Student: The target is the methylmalonyl-CoA mutase C-terminal domain/subunit from Bacillota.

Target sequence: MRKIRVLVAKVGCDIHERGALTMLTVFRDAGMETIYTGRFQTEEGVVNAAITENVDVVCVSDLTGSLVIICRKIVDGLKKQGSDDIYVVCGGIITDQDRIELKEMGVAGAFGTGYPPEETVGFIQELVKDRLK

Starting minibinder: QLTQEDFIQFLKDALEDDDLESIDIPFNLDGEEKSVTINFDESDEEIKQKLKDFFPDHEEEFMFFNYFFQGLKRRKTKEERLKLIDNVLKNL

All structures and outcomes here come from computational prediction, not from an assay.

What does N87E do to the binder?

Tutor: It is expected to enhance affinity, and becomes the baseline. On helix 4, glutamate rests against target I93 just as asparagine does, while binder L84 gains a contact with target G65. The benefit may come from how the helix settles, since no new salt bridge appears.

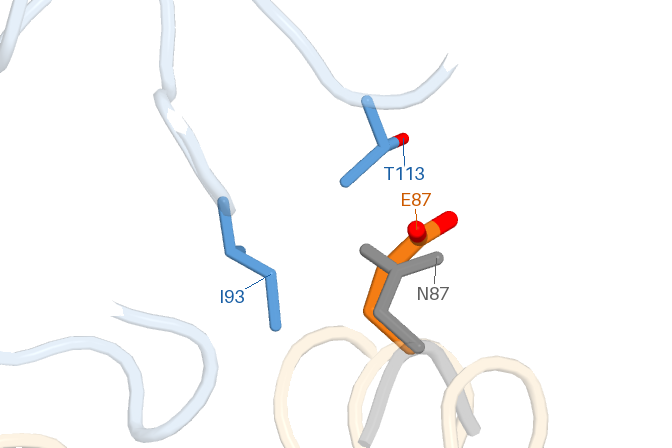
N87E near target I93 and T113, with the old side chain gray, the new one orange and target residues blue. Only one of the repeated predictions is pictured each time, with dashes for its possible hydrogen bonds; the description keeps to bonds found in a majority of the models.

Student: How about Q1M+Y67N+R74Q+E87D?

Tutor: Predicted binding is far weaker, with no reliable placement on the target. In the baseline's helix 3, Y67 nestles among target V11, G12, T64, S66 and I70 and hydrogen-bonds to E43, while binder R74 forms salt bridges with target D98 and E101. Losing that ring and charge plausibly hurts, though neither change is isolated.

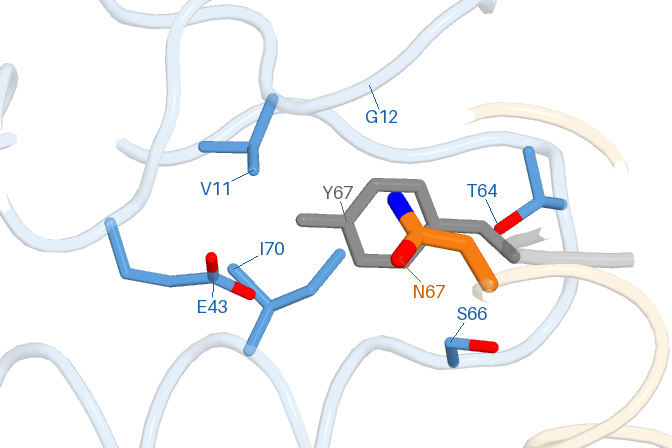
Y67N amid target V11, G12, E43, T64, S66 and I70.

Student: What happens with Y67R+V88I?

Tutor: Computed binding goes down sharply, and the complex becomes uncertain. Arginine replaces the well-surrounded tyrosine ring, while isoleucine enlarges a helix 4 residue touching target T64. Arginine could in principle pair with target E43, but that possibility seems insufficient in this design.

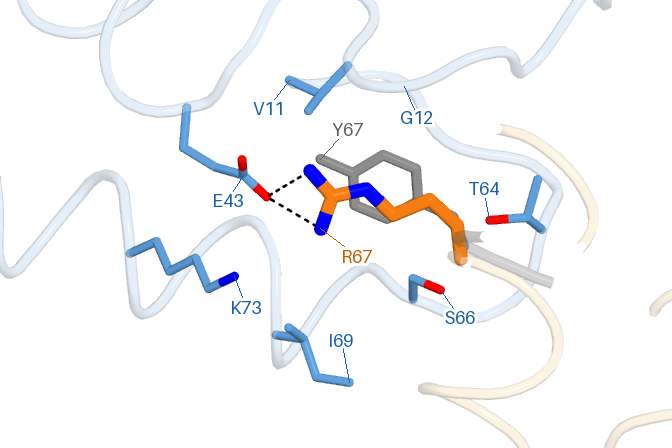
Y67R near target V11, E43, T64, S66 and K73.

Student: And Q1R+Q4W+M63R+L84K?

Tutor: That is a large predicted loss, leaving no trustworthy binding arrangement. Binder M63 ordinarily lies against target G12, C13 and F40, and binder L84 against target G65 and I93. Putting charges on these mostly nonpolar patches is probably costly, although the bulky tryptophan replacing Q4, beside target I15, could contribute.

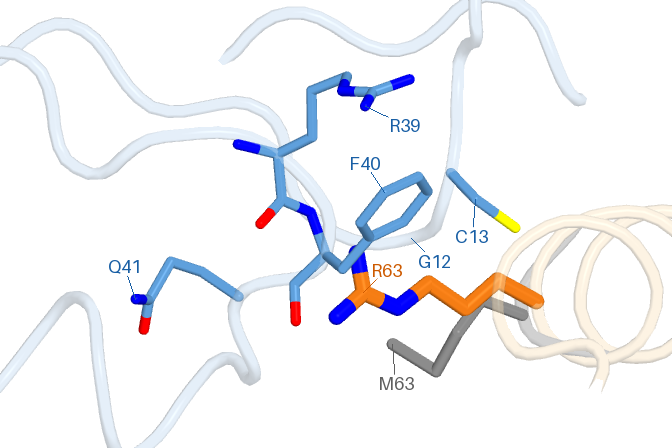
M63R laid onto the earlier design's pose, near target G12, C13, R39 and F40.

Student: What about M63Q+F64V+Y67R+R75S?

Tutor: This design is expected to be a much weaker binder, and cannot be placed with confidence. Helix 3 loses its methionine and two aromatic rings. In the following loop, serine replaces R75, which hydrogen-bonds to the backbone of target G65 and pairs with D98. Any of these losses could matter.

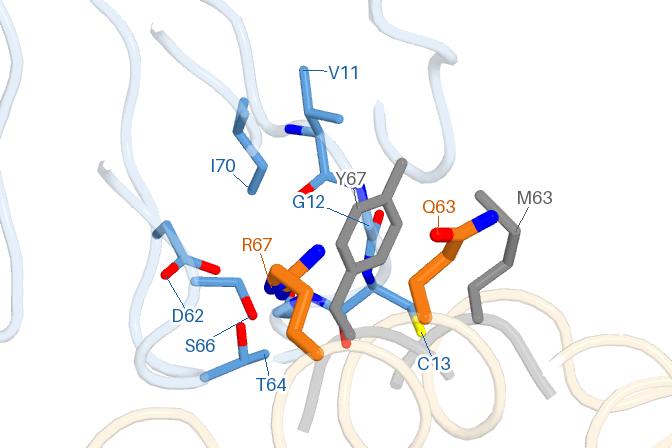
Y67R and M63Q laid onto the earlier design's pose, near target G12, C13, T64 and S66.

Student: What does V88I do alone?

Tutor: Predicted binding is about the same, so the baseline stays. Either side chain touches target T64. Helix 4 gains contacts with target T113 but loses others with G65 and L63. This suggests that Y67R drives the loss in Y67R+V88I.

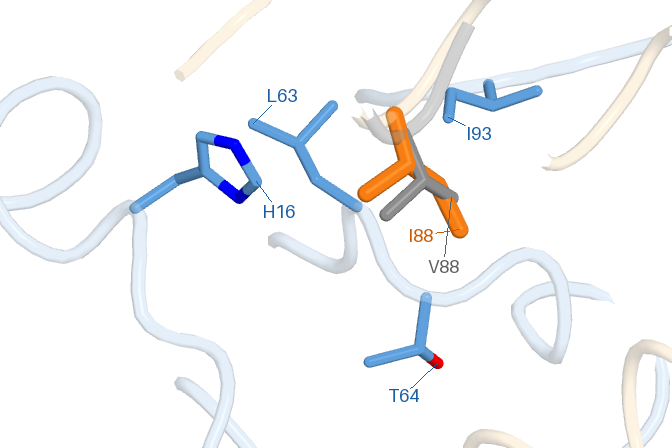
V88I beside target H16, L63, T64 and I93.

Student: How does F64Y+E80Q fare?

Tutor: It is expected to reduce affinity. Tyrosine keeps phenylalanine's contact with target T64 but loses C13, and binder L84, V88 and N91 each lose some packing. Binder position 80 has no stable target contact either way, so the added hydroxyl is a plausible but unproven cause.

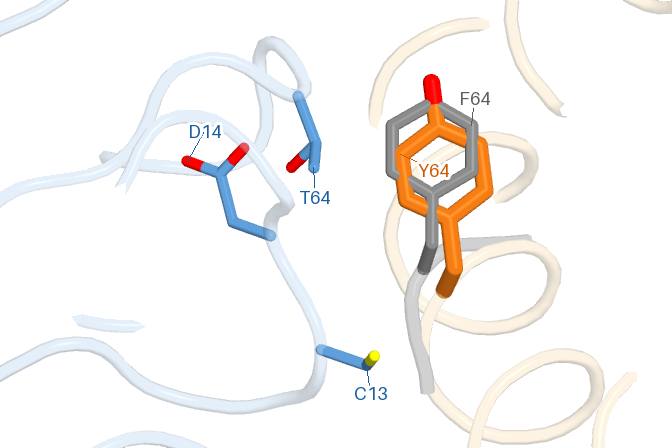
F64Y beside target C13, D14 and T64.

Student: And F64Y+Y67R+R74Y+V88I?

Tutor: Computed binding goes up, and all four substitutions enter the baseline. Binder R67 forms a salt bridge with target E43 in place of tyrosine's hydrogen bond, keeping contacts with T64, S66 and I70 despite the nearby positive charge of target K73. Binder Y74 gives up arginine's salt bridges, but still lies against target V68 and I69 and hydrogen-bonds to E101. Binder Y64 touches target T64, while I88 shifts from there to target I93.

R74Y is the only substitution not seen earlier, so it may help accommodate R67, but the predicted gain belongs to the combination.

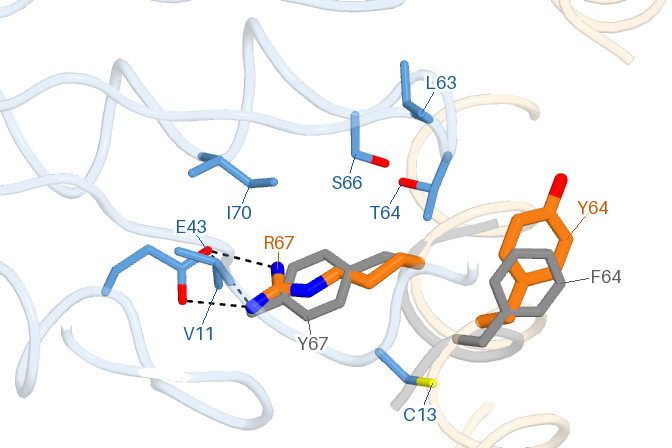
Y67R and F64Y near target C13, E43, T64, S66 and I70.

Student: What does E60T do from there?

Tutor: Computed binding holds roughly steady, and the substitution is not kept. Threonine, on helix 3, retains the contact with target C13 but loses the salt bridge to R39, so that bridge appears dispensable.

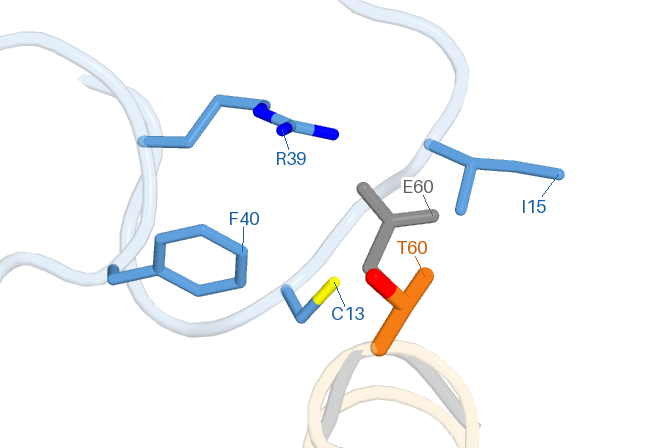
E60T near target C13, I15, R39 and F40.

Student: What about E60S+Y64V?

Tutor: Predicted binding is much weaker. Serine touches target F40 instead of C13 and R39, while valine loses the ring's contact with target T64 and only grazes D14. Since E60T tolerates losing the salt bridge, the missing ring is the likelier cause, though serine may share the blame.

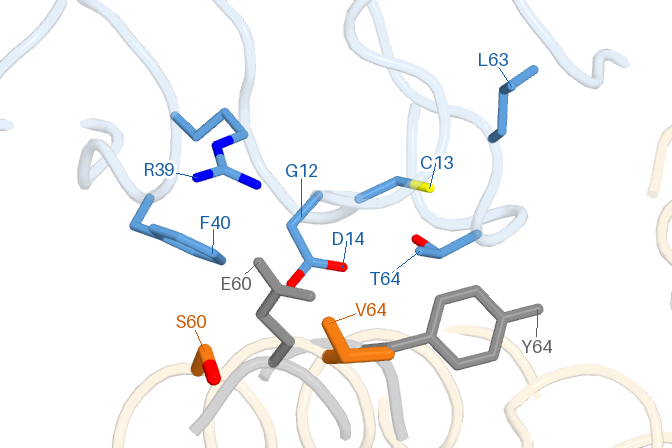
E60S and Y64V near target C13, D14, R39, F40 and T64.

Student: How does F68H+K83L compare?

Tutor: It brings a large predicted loss. On helix 3, histidine presses against target T64, which phenylalanine only brushes, and binder Y64 loses its own contact there. Leucine at 83 drops a faint contact with target T95. A more polar ring at 68 may unsettle the neighboring packing.

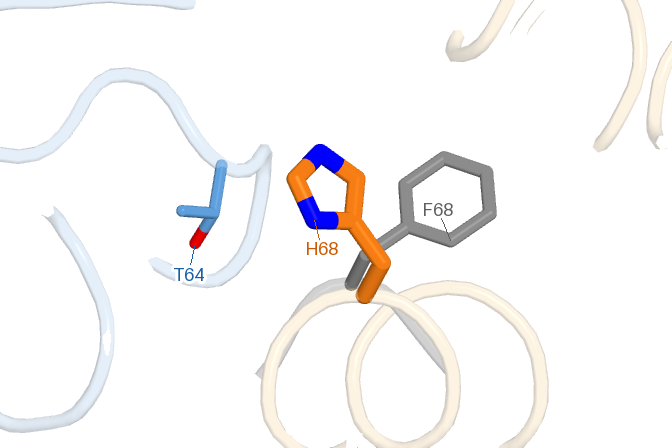
F68H beside target T64.

Student: And E33D?

Tutor: Expected affinity is essentially unchanged, and the baseline stands. Neither acid makes a lasting target contact from strand 2. Binder E60 loses its contact with target C13, apparently at little cost.

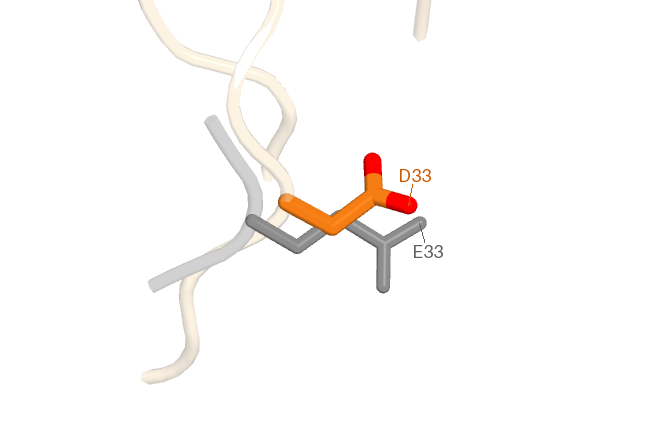
E33D, with no target residue close enough to draw.

Student: What comes of F68I+E80L?

Tutor: Computed binding goes down steeply. Isoleucine makes closer contact with target T64, while binder G71 loses its backbone hydrogen bond to target S66. Leucine at 80 merely skims target Q97. Both polar and nonpolar replacements of F68 accompany losses, so its shape may matter, although each comes with a second substitution.

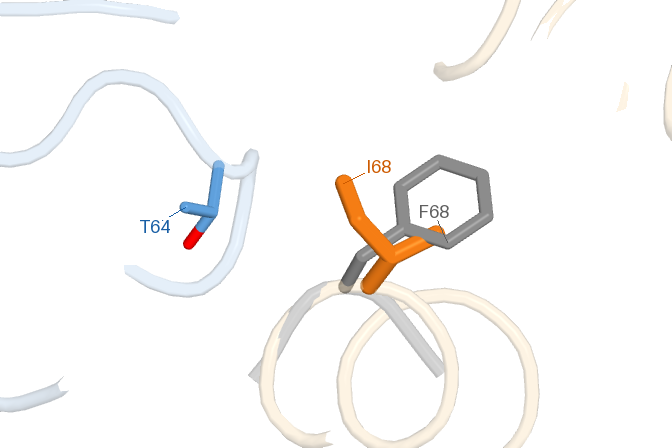
F68I beside target T64.

Student: What about I25M+L72F?

Tutor: This design is expected to be a stronger binder and becomes the baseline. Neither position, on strand 1 and helix 3 respectively, holds a target contact before or after, so contacts don't explain the result. Altered packing within the binder is one possibility.

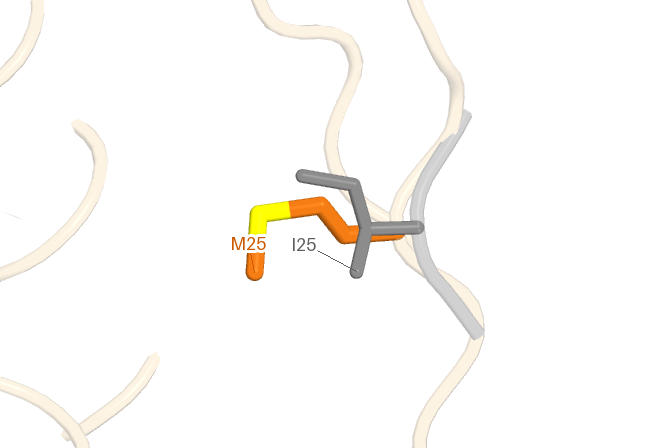
I25M, with no target residue close enough to draw.

Student: How does M63I+G71H do?

Tutor: It is expected to reduce affinity greatly, and no dependable complex emerges. Binder G71 approaches target S66 closely enough for a backbone hydrogen bond, so histidine may not fit. Branched isoleucine may also suit target C13 and F40 less well than flexible methionine.

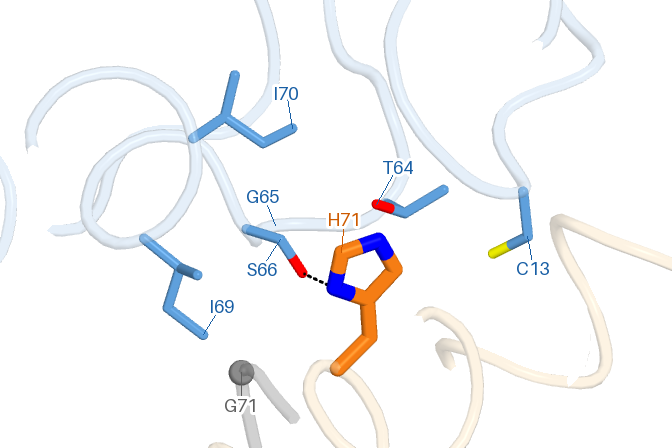
G71H near target T64, G65, S66, I69 and I70.

Student: And R75F+E87Q?

Tutor: Predicted binding is far weaker, with the binder's position unresolved. Phenylalanine cannot reproduce arginine's hydrogen bond to target G65 or its salt bridge with D98. That seems more disruptive than neutralizing binder E87, beside target T95, but the effects aren't separated.

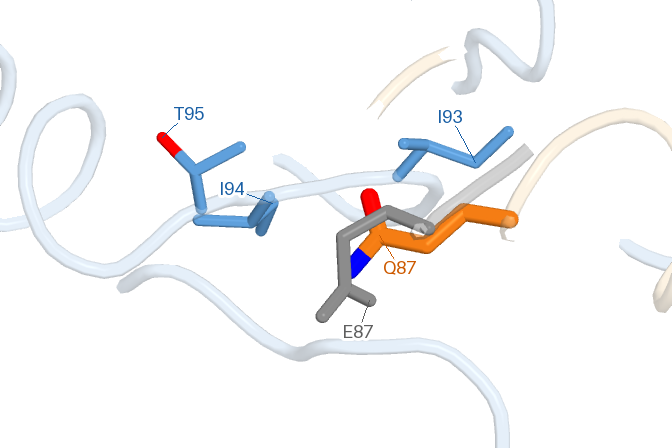
E87Q near target I93, I94 and T95.

Student: Which design is best overall?

Tutor: The one carrying I25M+F64Y+Y67R+L72F+R74Y+N87E+V88I. Its predicted binding is far stronger than the starting design's, and its interface is modelled with confidence.

Final sequence: QLTQEDFIQFLKDALEDDDLESIDMPFNLDGEEKSVTINFDESDEEIKQKLKDFFPDHEEEFMYFNRFFQGFKYRKTKEERLKLIDEILKNL

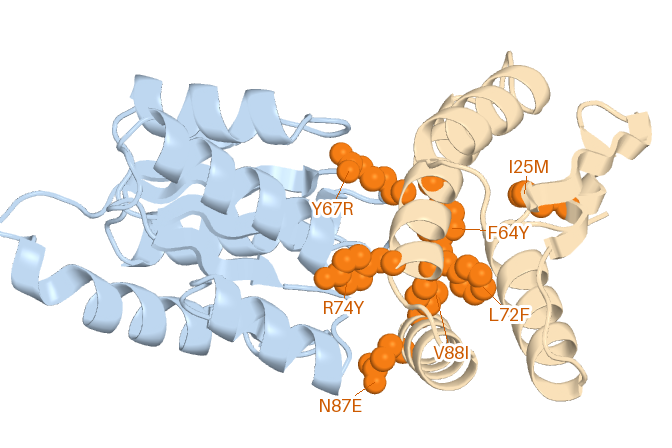
The whole final complex, with the target pale blue, the binder pale orange and side chains that differ from the start as orange spheres.

Student: What does this target want from a binder?

Tutor: The predictions favor an interface carried by helix 3, with methionine at 63 against target C13 and F40, an aromatic ring at 64 against target T64, phenylalanine at 68, and glycine at 71 beside target S66. Binder positions 67 and 74 call for large side chains that combine packing with polar bonds to target E43 and E101. Treat them together: arginine at 67 is favored only in the combination that includes tyrosine at 74.

Beyond that helix, the predictions favor arginine at 75 for target G65 and D98, nonpolar residues at 84 and 88 near target G65 and I93, and glutamate at 87. Keep binder M25 and F72 together, though they lie off the interface. Judging from designs with several substitutions, avoid charges at 63 and 84, smaller side chains at 64, 67 and 68, bulk at 71, and losing the arginine at 75.